Changing a nanobody against a DUF4160 protein

The starting design is a nanobody modelled against a DUF4160 domain-containing protein from Bacteroidota, with all three of its binding loops (CDRs) touching the target.

Target: MPTILIINGYRFYFYSADKNEPAHVHVEKGNGDAKIWLEPIIKPKYFNNYKAKEKKEIVEIVSKNYQLLIDKWYEFFRK

Starting nanobody: QVQLQESGGGLVQPGGSLRLSCAASGDLSNILNMGWYRQAPGHQRELVAVKNIGGSAYYTESVKGRFTISRDNARKMVYLQMNSLKPEDTAVYYCNALRYILEGDTFDLYDYWGQGTQVTVSS

Residues are numbered sequentially along each chain, not by an antibody scheme. Binder Asn33, Leu47, Val50, Asn52 and Tyr58 gather around a target loop running from Glu39 to Ile42. Binder Leu32, Tyr100 and Phe107 meet Val59 on a target helix, and Phe107 also reaches the target's Pro44, Phe47 and Lys55.

The structures and all effects on binding are a prediction model's presumably reasonable guesses, not measurements. Each mutant is made from, and compared with, the template, meaning the best design so far.

What happens with D105V and F107E together? Predicted binding is weaker. In CDR3, Asp105 only grazes target Lys51 and Lys55, whereas Phe107 lies against a largely nonpolar patch. A carboxylate probably suits that patch poorly, but the mutant cannot be placed reliably on the target, and neither change is tested alone.

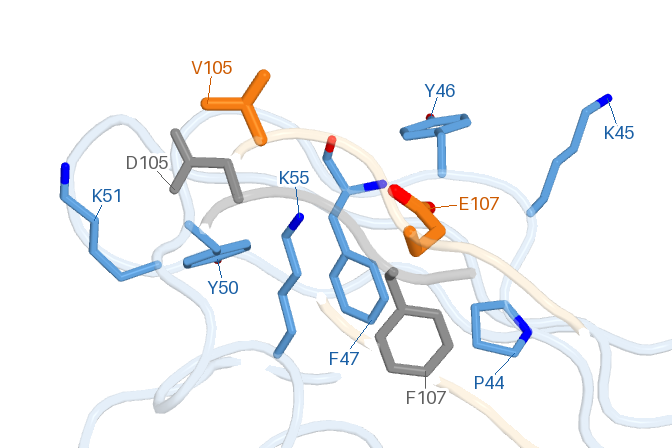
D105V and F107E near target Pro44, Phe47, Lys51 and Lys55, with old side chains gray, new ones orange and target residues blue. These views use one predicted model apiece and draw its polar contacts as dashes; the text follows the consensus of the predictions, so the two can differ.

What does Y100D do in CDR3? Predicted binding is essentially unchanged, and the template keeps Tyr100. The aspartate trades packing on target Val59 for a salt bridge to Lys56, but sits near the target's like-charged Glu60. Binder Asn30 gains a hydrogen bond while Asn33 loses one, so gains and costs may cancel.

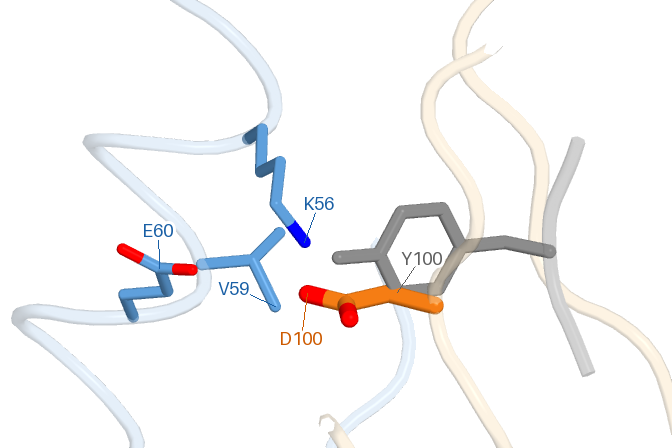
Y100D beside target Lys56, Val59 and Glu60.

How do L32M and N52I fare? The pair is expected to hurt. Binder Met32 keeps target Val59 and adds Ile42, while binder Ile52 keeps target Ile42 and adds Tyr66. The added contacts do not explain the result, and show that touching more of the target need not mean a better fit.

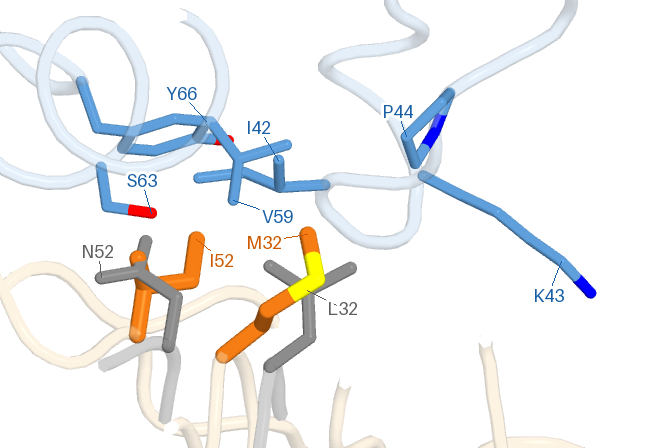
L32M and N52I with target Ile42, Val59 and Tyr66.

What about F107H on its own? This mutant is predicted to bind more weakly. Histidine keeps a ring but is smaller and more polar than phenylalanine, plausibly a poorer partner for target Pro44, Phe47 and Val59. Its own contacts are unknown, because no dependable binding arrangement emerges.

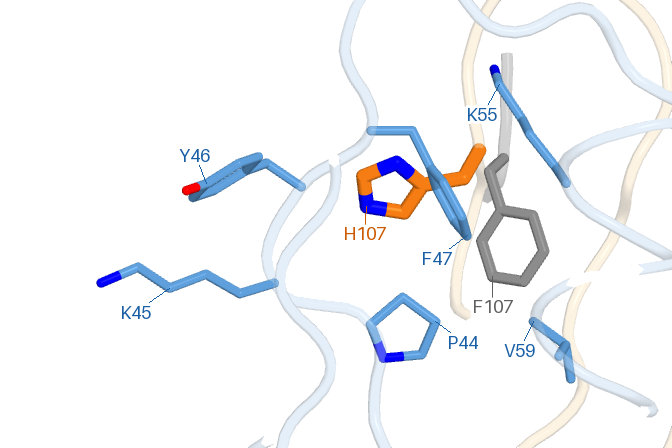
F107H among target Pro44, Phe47, Lys55 and Val59.

What follows from L102Y? Predicted binding is stronger, and this mutant becomes the template. Leu102 in CDR3 rests on target Ala52 and Lys56; tyrosine keeps both and reaches target Lys53. Its broad ring may suit the hydrocarbon stems of those lysines. Binder Asn52 also gains a hydrogen bond to the backbone of target Ile42.

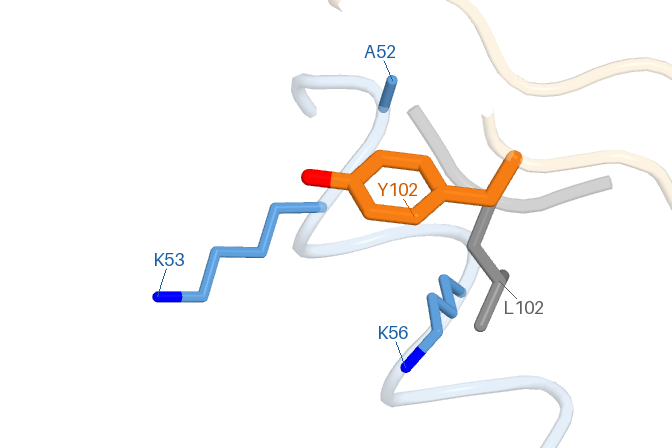
L102Y by target Ala52, Lys53 and Lys56, with the old binder laid onto the new pose.

Does I53V make a difference? Predicted binding stays about level, so the change is not kept. Both branched side chains touch target Ser63 from CDR2, suggesting that isoleucine's extra carbon adds little.

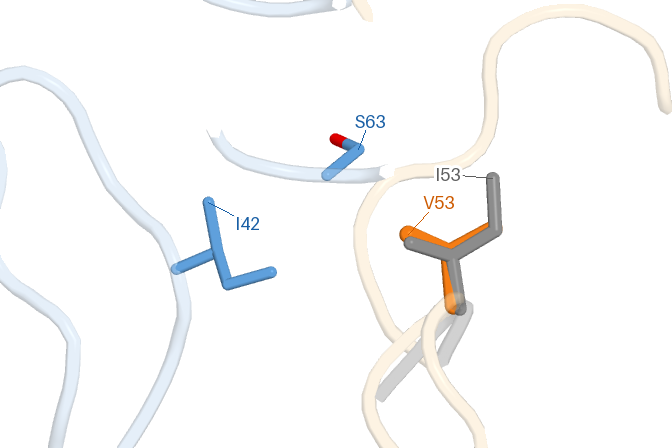
I53V near target Ile42 and Ser63.

How does L32K turn out? It brings a large predicted loss. Leu32 in CDR1 makes a nonpolar contact with target Val59, and lysine would carry a charge into that spot. The cost of shielding it from water is a likely reason, although the mutant's placement is too uncertain to tell.

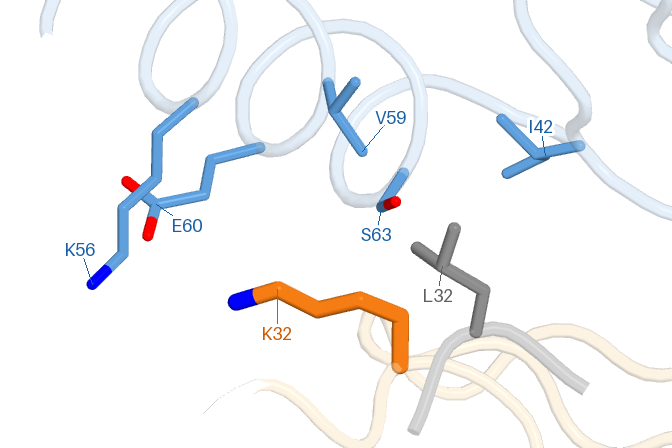
L32K with target Ile42, Lys56, Val59 and Glu60.

What comes of Y58W with L98Y? Predicted binding is greatly improved, and both changes enter the template. Binder Trp58 covers target Glu39 and Pro40, where the previous template's tyrosine meets only Pro40. Binder Tyr98, like the leucine, lies against target Lys43, perhaps offering its long side chain a broader surface. Elsewhere, binder Asn33 adds packing on target Ile42 and binder Ser56 hydrogen-bonds to target Gln67, while bonds from binder Asn52 to target Ile42 and binder Tyr100 to target Glu60 disappear. This mutant alone cannot divide the credit.

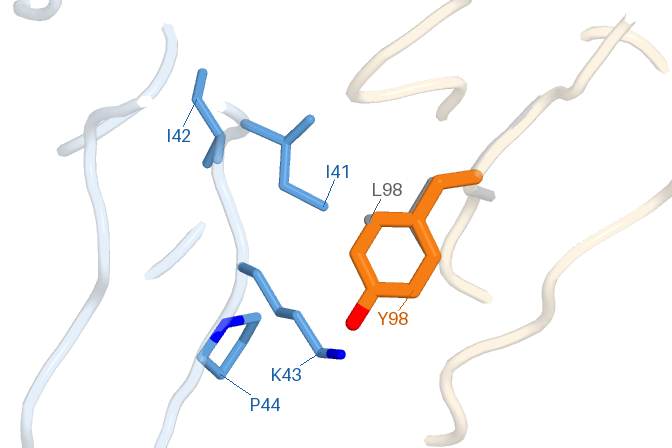
L98Y beside target Ile41, Ile42, Lys43 and Pro44.

What if I53V is paired with W58Y? Predicted binding is about the same, and the template stands. Binder Val53 still meets target Ser63, and the restored Tyr58 reaches target Glu39 and Pro40. Since I53V alone is roughly neutral, this hints that the preceding predicted gain owes more to Tyr98 than to Trp58.

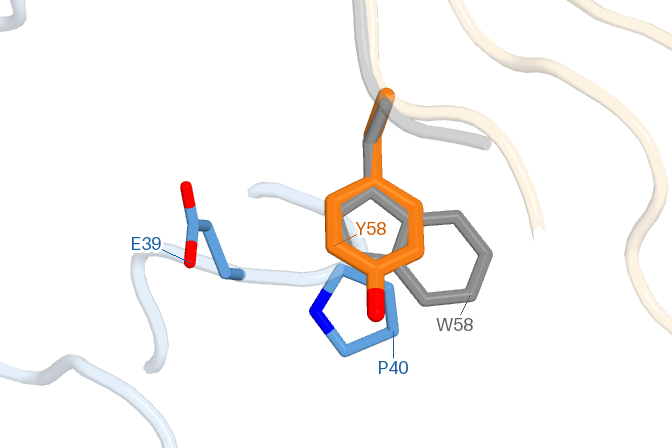
W58Y against target Glu39 and Pro40.

What is the effect of V50Q? It is expected to hurt. Val50 in CDR2 sits against target Ile41. Glutamine keeps that contact, touches target Pro40 and hydrogen-bonds to its backbone, and binder Tyr100 regains its bond to target Glu60. These additions may not repay the cost of putting a longer, polar group in a nonpolar spot.

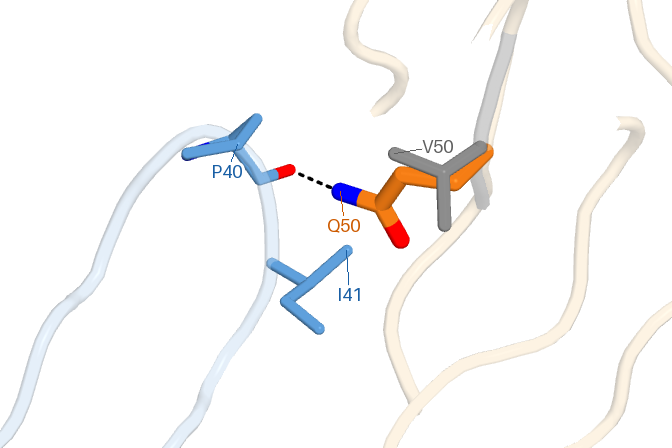
V50Q next to target Pro40 and Ile41.

And A57T together with W58Y? Predicted binding hardly moves, and neither change is kept. Binder position 57 makes no lasting target contact as alanine or threonine. Binder Tyr58 holds target Pro40 but not Glu39, again suggesting that either aromatic residue serves.

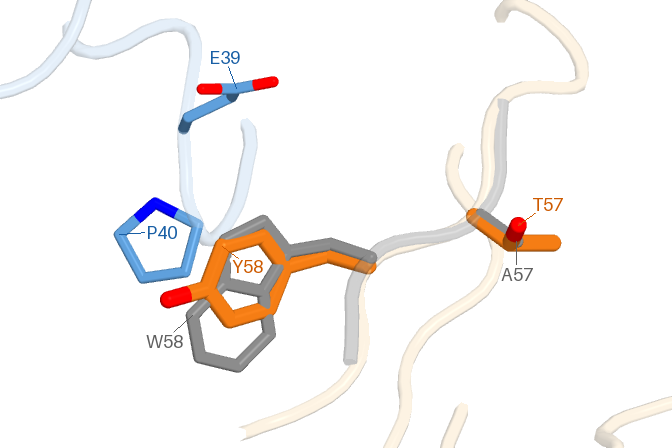
A57T and W58Y, shown with target Glu39 and Pro40.

Where do N52L and W58Y lead? The mutant is predicted to bind much more weakly. In the template, Asn52 touches target Ile42 and Tyr66 and hydrogen-bonds to the latter; leucine keeps the packing but cannot make the bond. Binder Tyr58 loses target Glu39, but that is tolerated in the previous mutant, so the missing amide is the likelier cause.

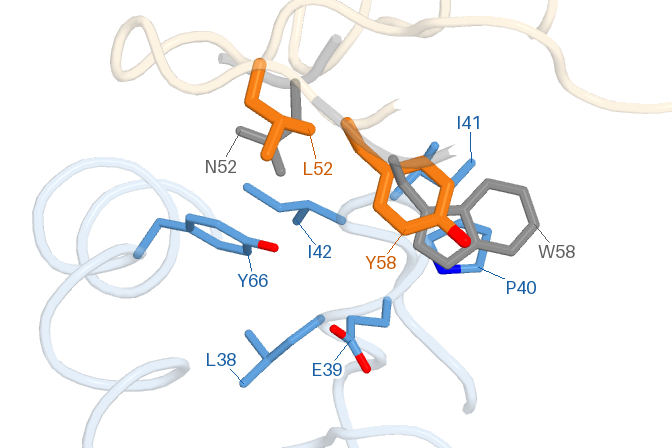
N52L and W58Y with target Glu39, Pro40, Ile42 and Tyr66.

How does the design respond to G54F? Predicted binding is reduced. Gly54 in CDR2 only brushes target Ser63 and Tyr66. Phenylalanine settles on target Ser63 and Lys64, while binder Ile53 loses its own contact with Ser63. The ring may displace its neighbour, or the loop may need glycine's flexibility.

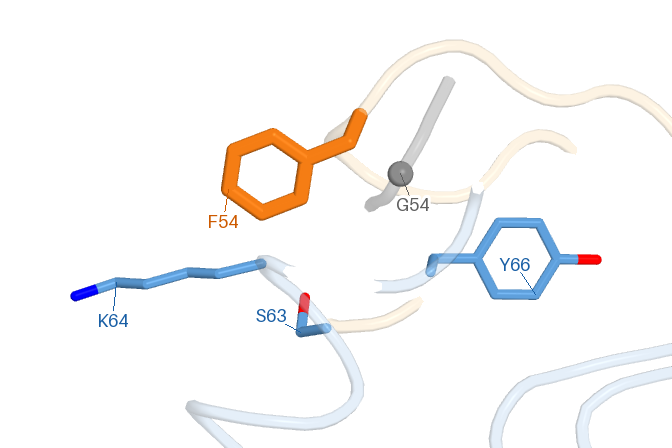
G54F near target Ser63, Lys64 and Tyr66.

What does N33D do in CDR1? Predicted binding is far weaker. Binder Asn33 lies against target Ile41 and Ile42 and hydrogen-bonds to the Ile42 backbone; aspartate retains only Ile41. Though similar in shape, it is charged and lacks the amide's hydrogen donor, which probably matters beside a backbone carbonyl. Other contacts shift too: binder Tyr98 leaves target Lys43 for Ile41 and the Ile42 backbone, and binder Asn52 and Ile53 lose packing.

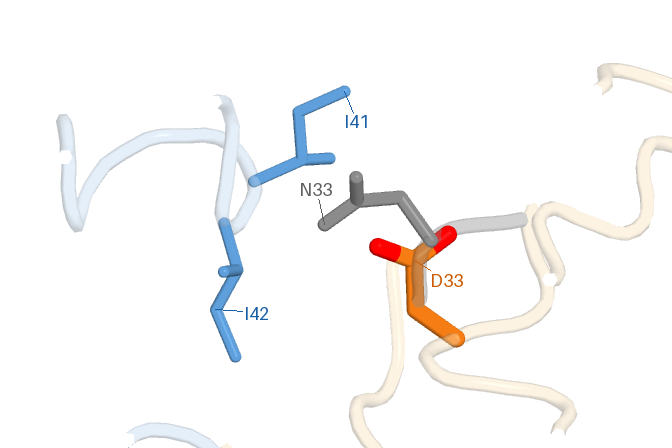
N33D beside target Ile41 and Ile42.

What about I53H combined with W58S? The pair is expected to hurt badly. Binder His53 barely reaches target Ser63, which isoleucine rests against, and Ser58 leaves only glancing contacts with target Pro40 and Tyr66. Serine cannot replace a ring's cover over target Glu39 and Pro40, a plausible cost, though either change could be responsible.

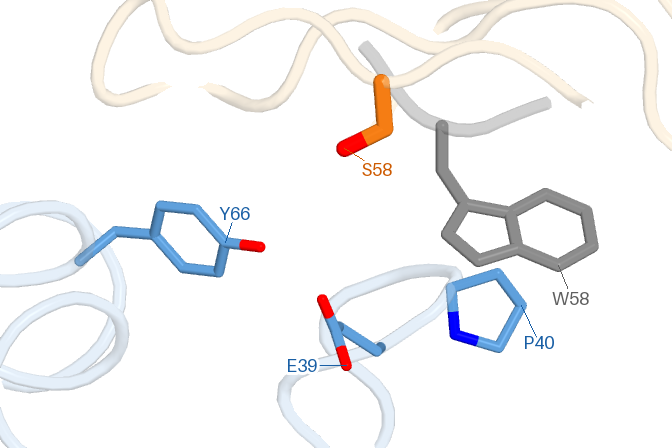
W58S with target Glu39, Pro40 and Tyr66.

How do N52V and F107I work out? The predicted loss is large, and the mutant has no trustworthy placement. Valine cannot form the hydrogen bond from binder Asn52 to target Tyr66. Isoleucine lacks the flat ring that binder Phe107 sets among target Phe47, Ala52, Lys55, Lys56 and Val59. Both may contribute.

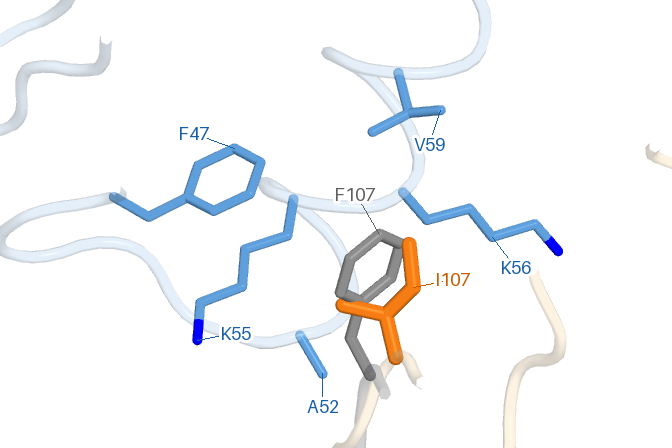
F107I among target Phe47, Ala52, Lys55, Lys56 and Val59.

What results from G54D with Y102E? Predicted binding is sharply reduced. Unlike glycine, binder Asp54 presses on target Lys64 and Tyr66 and bonds to the backbone of Tyr66 and Gln67. Binder Glu102 keeps the tyrosine's neighbours without forming a salt bridge to either lysine. Meanwhile binder Asn33 loses its hold on target Ile41 and Ile42, where binder Tyr98 moves in. That shift recalls N33D and may be the cost, but it cannot be assigned to either change.

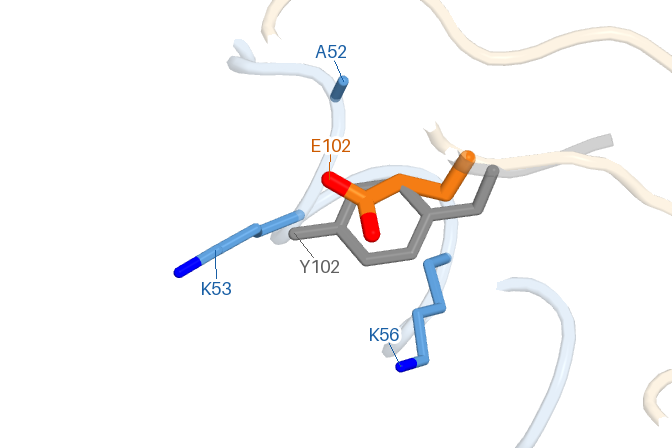
Y102E by target Ala52, Lys53 and Lys56.

What does V50F bring? Predicted binding is weaker, so the template keeps Val50. Both side chains touch target Ile41, so the contacts offer no explanation. Taken with V50Q, the result suggests limited room here.

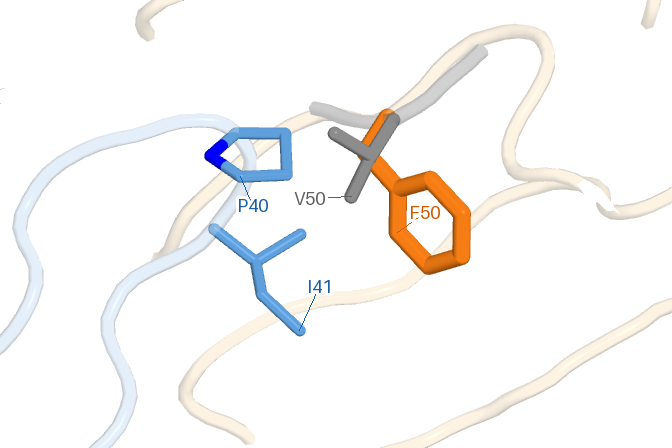
V50F next to target Pro40 and Ile41.

The best design overall carries L102Y, Y58W and L98Y. It is predicted to bind far more tightly than the starting nanobody, and its interface is modelled with confidence.

Final nanobody: QVQLQESGGGLVQPGGSLRLSCAASGDLSNILNMGWYRQAPGHQRELVAVKNIGGSAWYTESVKGRFTISRDNARKMVYLQMNSLKPEDTAVYYCNAYRYIYEGDTFDLYDYWGQGTQVTVSS

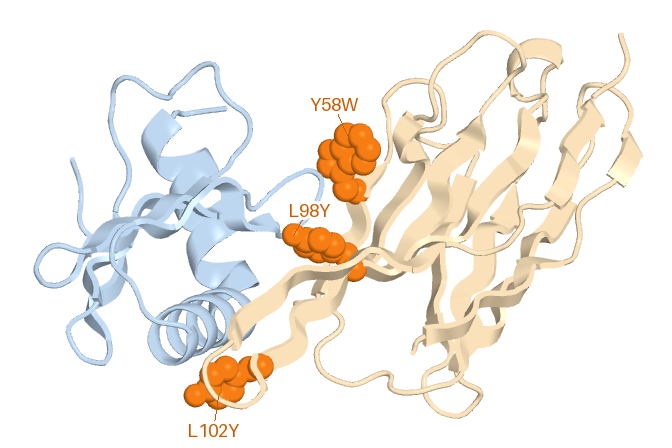
The whole final complex, with the target pale blue, the binder pale orange and the side chains changed by Y58W, L98Y and L102Y as orange spheres.

What does this target want from a binder? Along the target helix, the predictions favor nonpolar and aromatic binder side chains: Leu32 against target Val59, Phe107 between target Phe47 and the helix, and Tyr102 across target Ala52, Lys53 and Lys56. They also favor binder amides, with Asn33 bonding to the backbone of target Ile42 and, less directly tested, Asn52 to target Tyr66. Around the target loop, they favor a compact binder Val50 on Ile41, tyrosine or tryptophan at binder position 58 over Pro40, and probably binder Tyr98 on neighbouring Lys43.

The binder appears to tolerate Val53, Thr57 and, in the starting design, Asp100. The predictions argue against lysine at binder position 32, aspartate at 33, larger residues at 50, a bulky ring at 54 and histidine at 107. From paired changes only, they also disfavor aliphatic residues at 52, glutamate or isoleucine at 107, His53 with Ser58, and Asp54 with Glu102. Although this target surface is rich in lysine, no mutant that introduces an acidic residue gives a predicted gain.